# Antibody design against a Bacteroidota muconolactone isomerase domain

This site on a muconolactone isomerase domain-containing protein from Bacteroidota mixes glutamates with hydrophobic side chains. A binder has to cover the nonpolar surface without stripping water from carboxylates and leaving them unpaired.

Target: MNTILVNTVLGKVENIEEILPQEFAVVAALKEEGVLAHLFIKEAMGGAALVFNETDQDKVQKLLARLPLYKYFEKIEYTLLNQQF

Starting antibody Fv: VH: QVQLVQSGAEVKKPGASVKVSCKASGYTFTFFLNNWMRQAPGQGLEWMGWIFNLNGSSKYADKFQGRVTFTLDTSISTAYMELSRLRSDDTAVYYCARKDLGPPIYRFYWGQGTLVTVSS VL: DVVMTQSPLSLPVTLGQPASISCRSSQSLLSSDSDNPLHWYLQKPGQSPQLLIYKVSNRDSGVPDRFSGSGSGTDFTLKISRVEAEDVGVYYCMQYLHGKYTFGQGTKLEIK

Predicted starting complex, target first:
């Protein structure tokens, strides 16, 4: 099964306390829609790793852009993966 | 439940800096703001600002902007507050207070306080 | 910044009698979700502050039901229906707006 890994680095967010609950709601929606397989929070360097059930990077970018924190991402890396197990 | 243990009391001269530590025990990963407050003798509570654990971004109260710096060492679950160019009116008990951004998002877990005395 | 003004600053109360503390903000605390981010803390003698009431009227876990909060916008009230000896301390209102926090001056509740 082919997936896209997205690796993010989060920049400064002045109102993080107000945004983060909205972020969690969108993450839950993406998971319920079946398009987001996994979310990992990096314990260092402030960011996340997201695994999408999608192989088209433009579609993944649009899914990622639904996140309220998207406009605060300082770095976004997309990697096509082939799941072995 | 989270417990916060702060570093011990300090005596400083005017013009010096102080760095107070705040170590969390009972670690469970969550997003949080590590707030810093202070309370001068016989006075009320004063908010100094916060640092966000995910990426270290900070918000400083205007009064302290330019004199205070917050840092985190997530590997040892410890937050730090450094206040520079100390004056006698910086004498206070300094508190760390962790606000979890999950439910309940309004609960603060408070450290025991650190007395900083600034005297010539 | 938002200024929080408490009244009274000193509140001597007879055991078993009611008490009321007022907190007024210099700006409306209404948020986009209509919740007011106004909280009440008690600092008992020799202790760190502890949460009593969050978002105006919600009691924190373990807070007796003799404590209640009310208000909206700029005017907020904490009430104690019957003061007990353990209620002695300094009461603070605190607000959050746009990532900044401010406390009221504190109200010292004493048993007379």
């Amino acid at each position: 099964m082919n997936t896209i890994l997205v690796n993010t680095v989060l920049g400064k967010v002045e109102n993080i306390e107000e945004i983060l609950p909205q972020e969690f709601a969108v993450v839950a929606a993406l998971k319920e829609e079946g398009v987001l397989a996994h979310l990992f929070i990096k314990e260092a360097m402030g960011g996340a790793a997201l695994v999408f059930n999608e192989t088209d990077q433009d579609k993944v970018q649009k899914l990622l852009a639904r996140l309220p924190l998207y406009k605060y991402f300082e770095k976004i890396e997309y990697t096509l993966l082939n799941q072995q197990f | 439940q989270v417990q916060l243990v702060q570093s011990g009391a300090e005596v400083k001269k005017p013009g010096a800096s102080v760095k107070v530590s705040c170590k969390a025990s009972g670690y469970t990963f969550t997003f949080f703001l590590n707030n810093w407050m202070r309370q001068a003798p016989g006075q009320g509570l004063e908010w100094m600002g916060w640092i966000f654990n995910l990426n270290g971004s900070s918000k400083y109260a205007d009064k302290f902007q330019g004199r205070v710096t917050f840092t985190l060492d997530t590997s040892i679950s410890t937050a730090y507050m450094e206040l520079s160019r100390l004056r006698s009116d910086d004498t206070a008990v300094y508190y760390c207070a962790r606000k979890d951004l999950g439910p309940p998002i309004y609960r603060f877990y408070w450290g025991q306080g650190t007395l900083v005395t600034v005297s010539s | 910044d938002v200024v929080m003004t408490q009244s009274p600053l000193s509140l001597p109360v007879t055991l078993g009698q009611p008490a009321s503390i007022s907190c007024r903000s210099s700006q409306s605390l209404l948020s986009s979700d209509s919740d007011n981010p106004l909280h009440w803390y008690l600092q008992k003698p020799g202790q760190s502050p502890q949460l009593l009431i969050y978002k105006v009227s919600n009691r924190d876990s373990g807070v007796p039901d003799r404590f209640s909060g009310s208000g909206s916008g700029t005017d907020f009230t904490l009430k104690i229906s019957r003061v007990e000896a353990e209620d002695v301390g300094v009461y603070y209102c605190m607000q959050y707006l746009h990532g900044k926090y401010t406390f009221g001056q504190g109200t010292k509740l004493e048993i007379k």

All structures and outcomes here were model predictions, and experiments might show different effects. Antibody residues are marked heavy or light and numbered sequentially along each chain. Each round modified the incumbent, the best design up to then.

## Round 1: heavy F31->T / heavy S57->W

Threonine replaced heavy F31, which lay against target L20, F24 and I41, and tryptophan replaced heavy S57, beside target K12. Predicted affinity decreased. No reliable pose emerged, so lost hydrophobic cover and crowding near target K12 both remained possible causes.

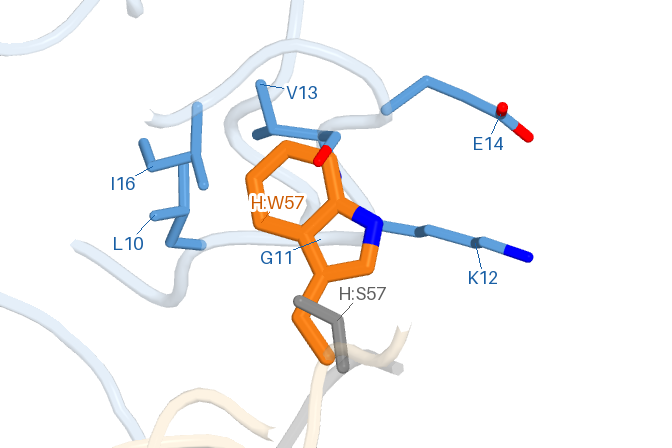
Heavy S57->W overlaid on the incumbent's pose near target K12 and E14, with the old side chain gray, the new orange and the target blue. Only one of the repeated predictions is pictured each time, with dashes for its possible hydrogen bonds; some don't hold up in repeat predictions, and the text doesn't count them.

## Round 2: heavy F29->Y / light Y96->S

Heavy F29, touching target I41, gained a hydroxyl, while light Y96 lost the ring that covered target E17 and E18. The modelled interaction got weaker, and the starting design stayed. The variant could not be placed confidently, though serine plausibly left those glutamates less well packed.

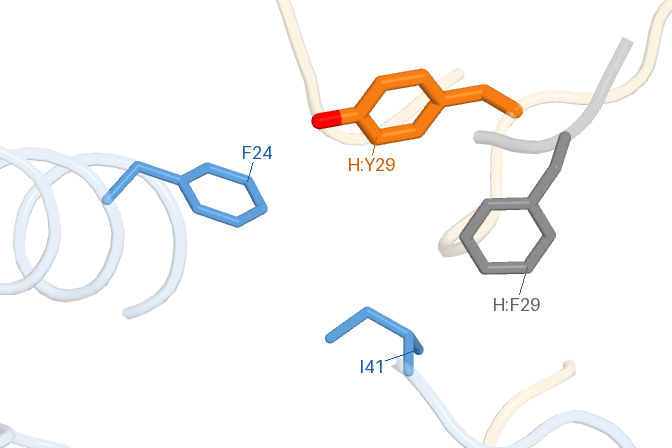
Heavy F29->Y with target F24 and I41.

## Round 3: heavy L54->N / heavy I105->H

Asparagine replaced heavy L54, which contacted target L10 and G46 and shared a backbone hydrogen bond with the latter. Histidine replaced heavy I105, which grazed target E17. The pair was predicted to destabilize the complex and was dropped. The pose was uncertain, but an amide may have been a poor partner for target L10.

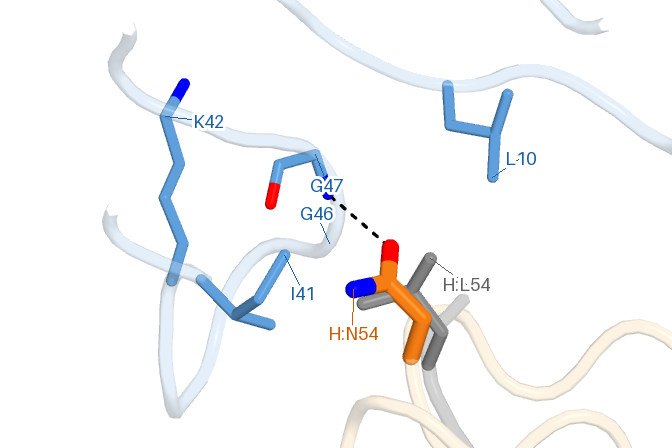
Heavy L54->N with target L10, I41 and G46.

## Round 4: heavy L54->F / light Y101->K

The same CDR-H2 leucine became phenylalanine, and light Y101, hydrogen-bonded to target E17 from CDR-L3, became lysine. Predicted affinity increased, making this the incumbent.

Heavy F54 kept the leucine's contacts and also reached target I41 and G47, while light K101 formed a salt bridge with target E17. Elsewhere, heavy L33, S58 and P103 picked up target I16, K12 and F24 respectively, and light Y96 lost target E18. Fuller packing, charge pairing or both could explain the gain.

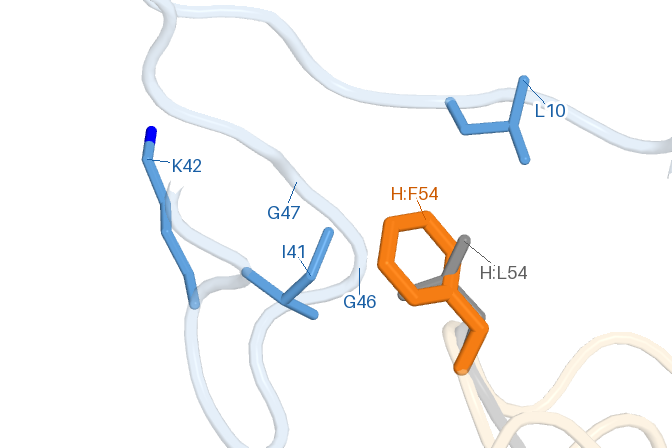
Heavy L54->F with target L10, I41, G46 and G47.

## Round 5: light D33->N / light S34->I

In CDR-L1, asparagine replaced light D33, which brushed target Q22, and isoleucine replaced light S34, which had no consistent partner. Predicted affinity was essentially unchanged, and the incumbent stayed. Light I34 met target E18, but light N33 made no lasting contact and heavy P103 left target F24, so small effects may have cancelled.

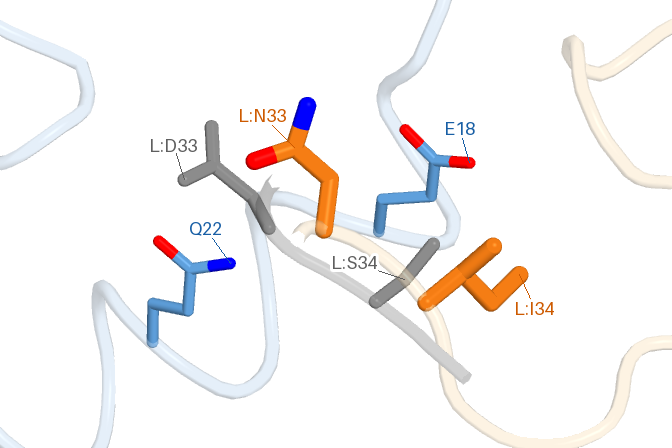
Light D33->N / light S34->I with target E18 and Q22.

## Round 6: heavy W50->G / heavy P103->F

Heavy W50, resting on target I16, became glycine, and heavy P103, against target F24, became phenylalanine. The modelled interaction got much weaker, with no dependable pose. Removing the indole may have opened a cavity, and replacing proline may have loosened CDR-H3.

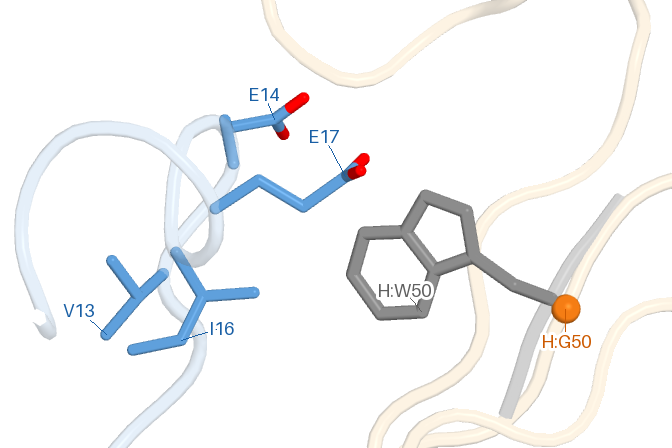
Heavy W50->G overlaid on the incumbent's pose near target E14, I16 and E17.

## Round 7: heavy F52->R / light G99->P

Arginine replaced heavy F52, another partner of target I16, and proline replaced light G99, which skimmed target E14. Predicted affinity decreased sharply. The geometry was unresolved, but a charge against isoleucine would be costly, and proline could have distorted CDR-L3.

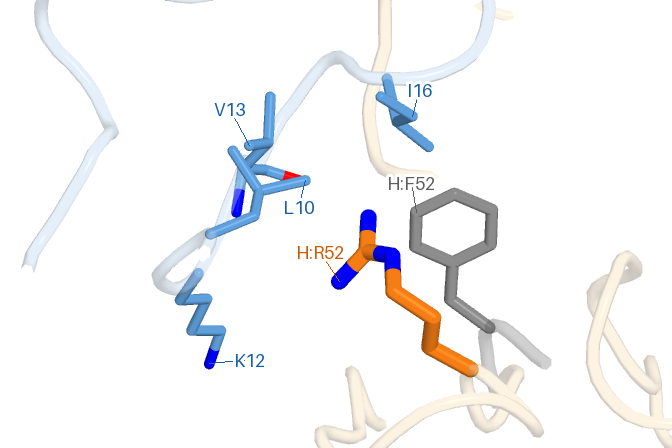
Heavy F52->R overlaid on the incumbent's pose near target L10, V13 and I16.

## Round 8: heavy K99->R / light G99->S

Heavy K99, packed against and salt-bridged to target E17, became arginine, while light G99, near target E14, became serine. These changes were predicted to destabilize the complex greatly, and no trustworthy pose resulted. The broader guanidinium may not have fitted, or CDR-L3 may have needed glycine's backbone freedom.

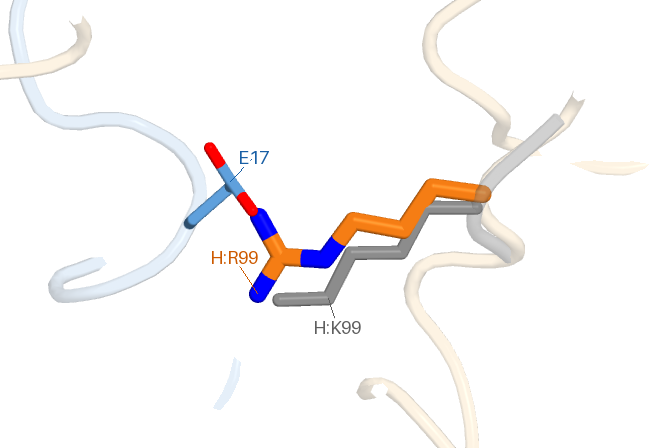
Heavy K99->R overlaid on the incumbent's pose beside target E17.

## Round 9: heavy F29->Y / light D33->Y

Tyrosine replaced both heavy F29, on target I41, and light D33, at the fringe of target Q22. The modelled interaction got stronger, and both changes were carried forward.

Light Y33 lay across target E18, I19 and Q22, with a backbone hydrogen bond to Q22. Light S31 and D35 also engaged target E18, and heavy W50 shifted to target E14. Heavy Y29 held no stable contact, and heavy F31 lost target L20. The contacts suggested that wider coverage of the helix by CDR-L1 helped, although neither change was tested alone.

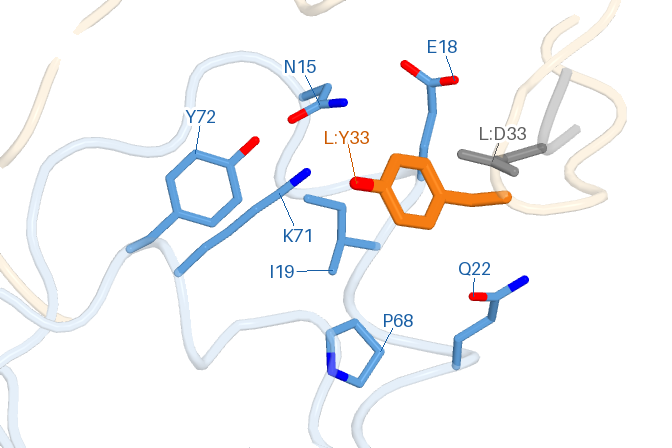
Light D33->Y with target E18, I19, Q22 and Y72.

## Round 10: light Y33->F / light K101->S

Light Y33, spanning target E18, I19 and Q22, lost its hydroxyl, and serine replaced light K101, the ion-pair partner of target E17. Predicted affinity decreased. Light F33 kept the packing without the hydrogen bond, and light S101 had no regular partner. Those polar losses probably outweighed the contacts regained by heavy W50 and F54.

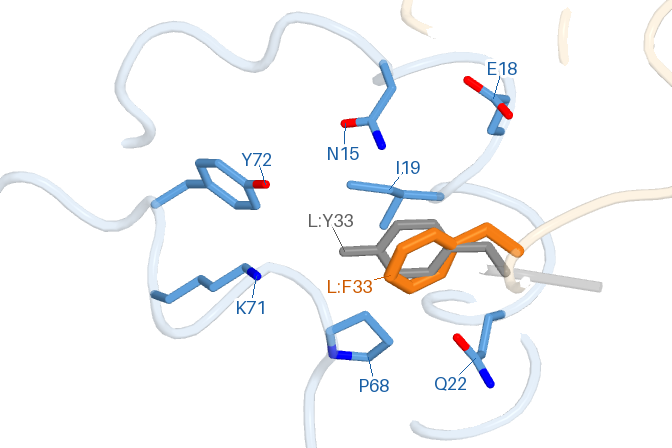
Light Y33->F with target E18, I19 and Q22.

## Round 11: heavy G102->L / light Y96->R

Heavy G102, scarcely reaching target F24, became leucine, and light Y96, lying on target E17, became arginine. The pair was predicted to destabilize the complex severely.

Heavy L102 nevertheless contacted target F24, and light R96 salt-bridged target E17, so the new contacts did not explain the result. Light S31 and D35 both let go of target E18, perhaps reflecting disturbed loop packing.

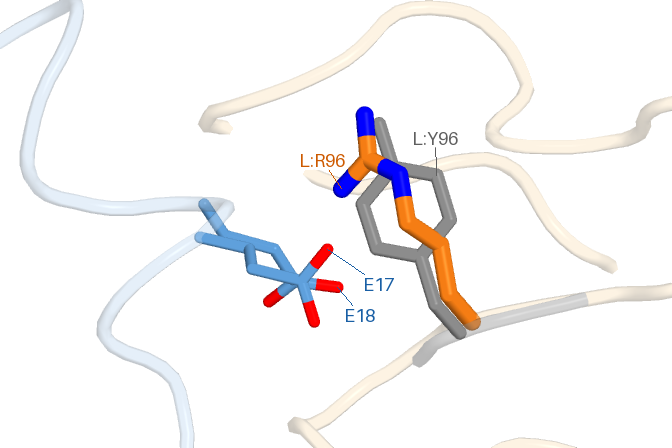
Light Y96->R with target E17 and E18.

## Round 12: heavy F31->W / heavy L101->I

Tryptophan replaced heavy F31, on target F24 and I41, and isoleucine replaced heavy L101, on target I16, E17 and L20. The modelled interaction got weaker. Heavy W31 added target L20, but heavy I101 retained only that residue. Branching nearer the backbone may have cost more packing than the larger ring supplied.

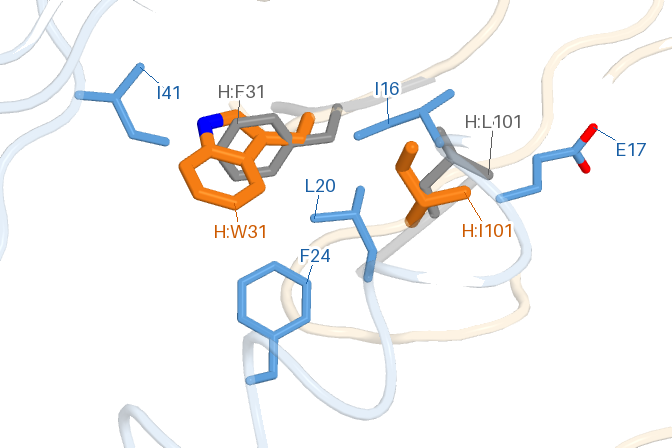
Heavy F31->W / heavy L101->I with target I16, E17, L20, F24 and I41.

## Round 13: heavy F54->L / light Y33->T

Heavy F54, covering target L10, I41, G46 and G47, reverted to leucine, while light Y33, on the target helix, became threonine. There was a large decrease in predicted affinity. Leucine missed target I41 and G47, and threonine only grazed target E18 and Q22. Both smaller side chains apparently lacked the reach of the rings.

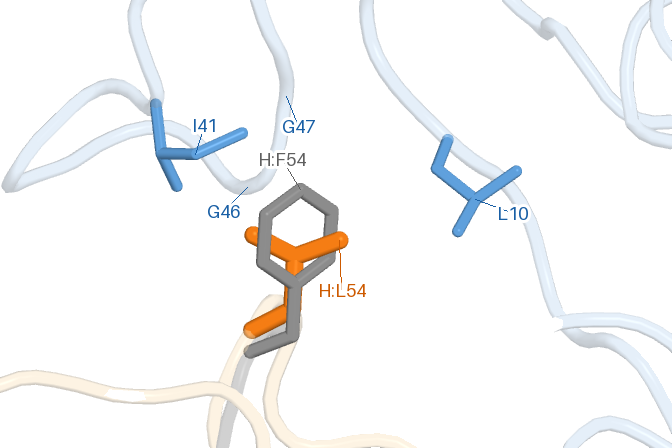
Heavy F54->L with target L10, I41, G46 and G47.

## Round 14: light Y33->S / light H98->K

Serine replaced light Y33, on target E18, I19 and Q22, and lysine replaced light H98, which had a backbone hydrogen bond to target E18. The changes were predicted to destabilize the complex. Light K98 preserved that bond, whereas light S33 merely brushed target Q22 and light S31 lost target E18. Reduced CDR-L1 coverage seemed the likelier cause.

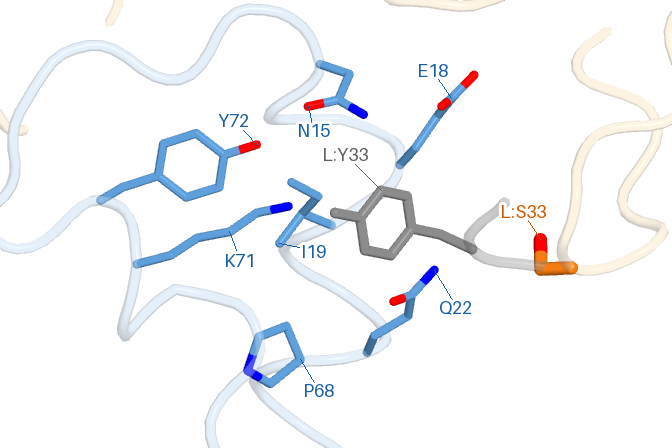
Light Y33->S with target E18, I19 and Q22.

## Round 15: heavy P103->F / light Y33->S

Heavy P103, touching target F24, became phenylalanine, and the helix-covering light Y33 again became serine. The modelled interaction got weaker, leaving the incumbent in place. Neither new residue held a persistent contact, and light S31 and D35 lost target E18. Packing losses in either loop could have been responsible.

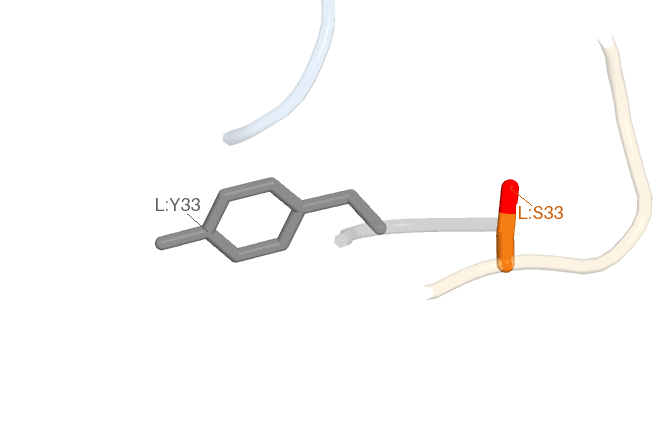
Light Y33->S, with the incumbent overlaid on the variant's pose and no target residue near enough to draw.

## The resulting design

The best design came from round 9 and carried heavy F29->Y / heavy L54->F / light D33->Y / light Y101->K. Its predicted affinity was far higher than the starting design's, and its interface was modelled with moderate confidence.

Final sequence: VH: QVQLVQSGAEVKKPGASVKVSCKASGYTYTFFLNNWMRQAPGQGLEWMGWIFNFNGSSKYADKFQGRVTFTLDTSISTAYMELSRLRSDDTAVYYCARKDLGPPIYRFYWGQGTLVTVSS VL: DVVMTQSPLSLPVTLGQPASISCRSSQSLLSSYSDNPLHWYLQKPGQSPQLLIYKVSNRDSGVPDRFSGSGSGTDFTLKISRVEAEDVGVYYCMQYLHGKKTFGQGTKLEIK

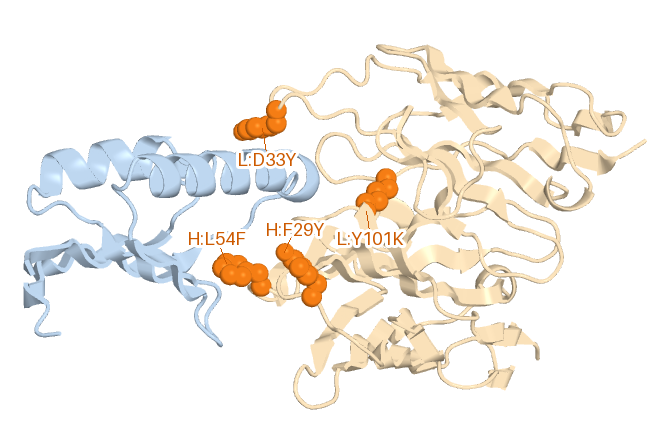
The final complex, with the target pale blue, the binder pale orange and side chains that differ from the start as orange spheres.

## What this target wants

Because changes came in pairs, preferences at single positions remained inferences. On the nonpolar surface, the predictions favored aromatic cover: heavy F54 across target L10, I41, G46 and G47, heavy F31 on target F24 and I41, and heavy W50 and F52 around target E14 and I16. Heavy L101 and P103 completed the packing along the helix.

For the glutamates, they favored lysines, with heavy K99 and light K101 at target E17 and heavy K59, never varied, at target E14. They also favored light Y96 against target E17, and light Y33 packing and hydrogen-bonding along target E18, I19 and Q22.

The predictions disfavored designs that swapped these rings for small or charged residues, replaced light G99, or added bulk at heavy G102 or P103. Both designs that introduced arginine beside target E17 fared much worse, suggesting that shape mattered there as well as charge.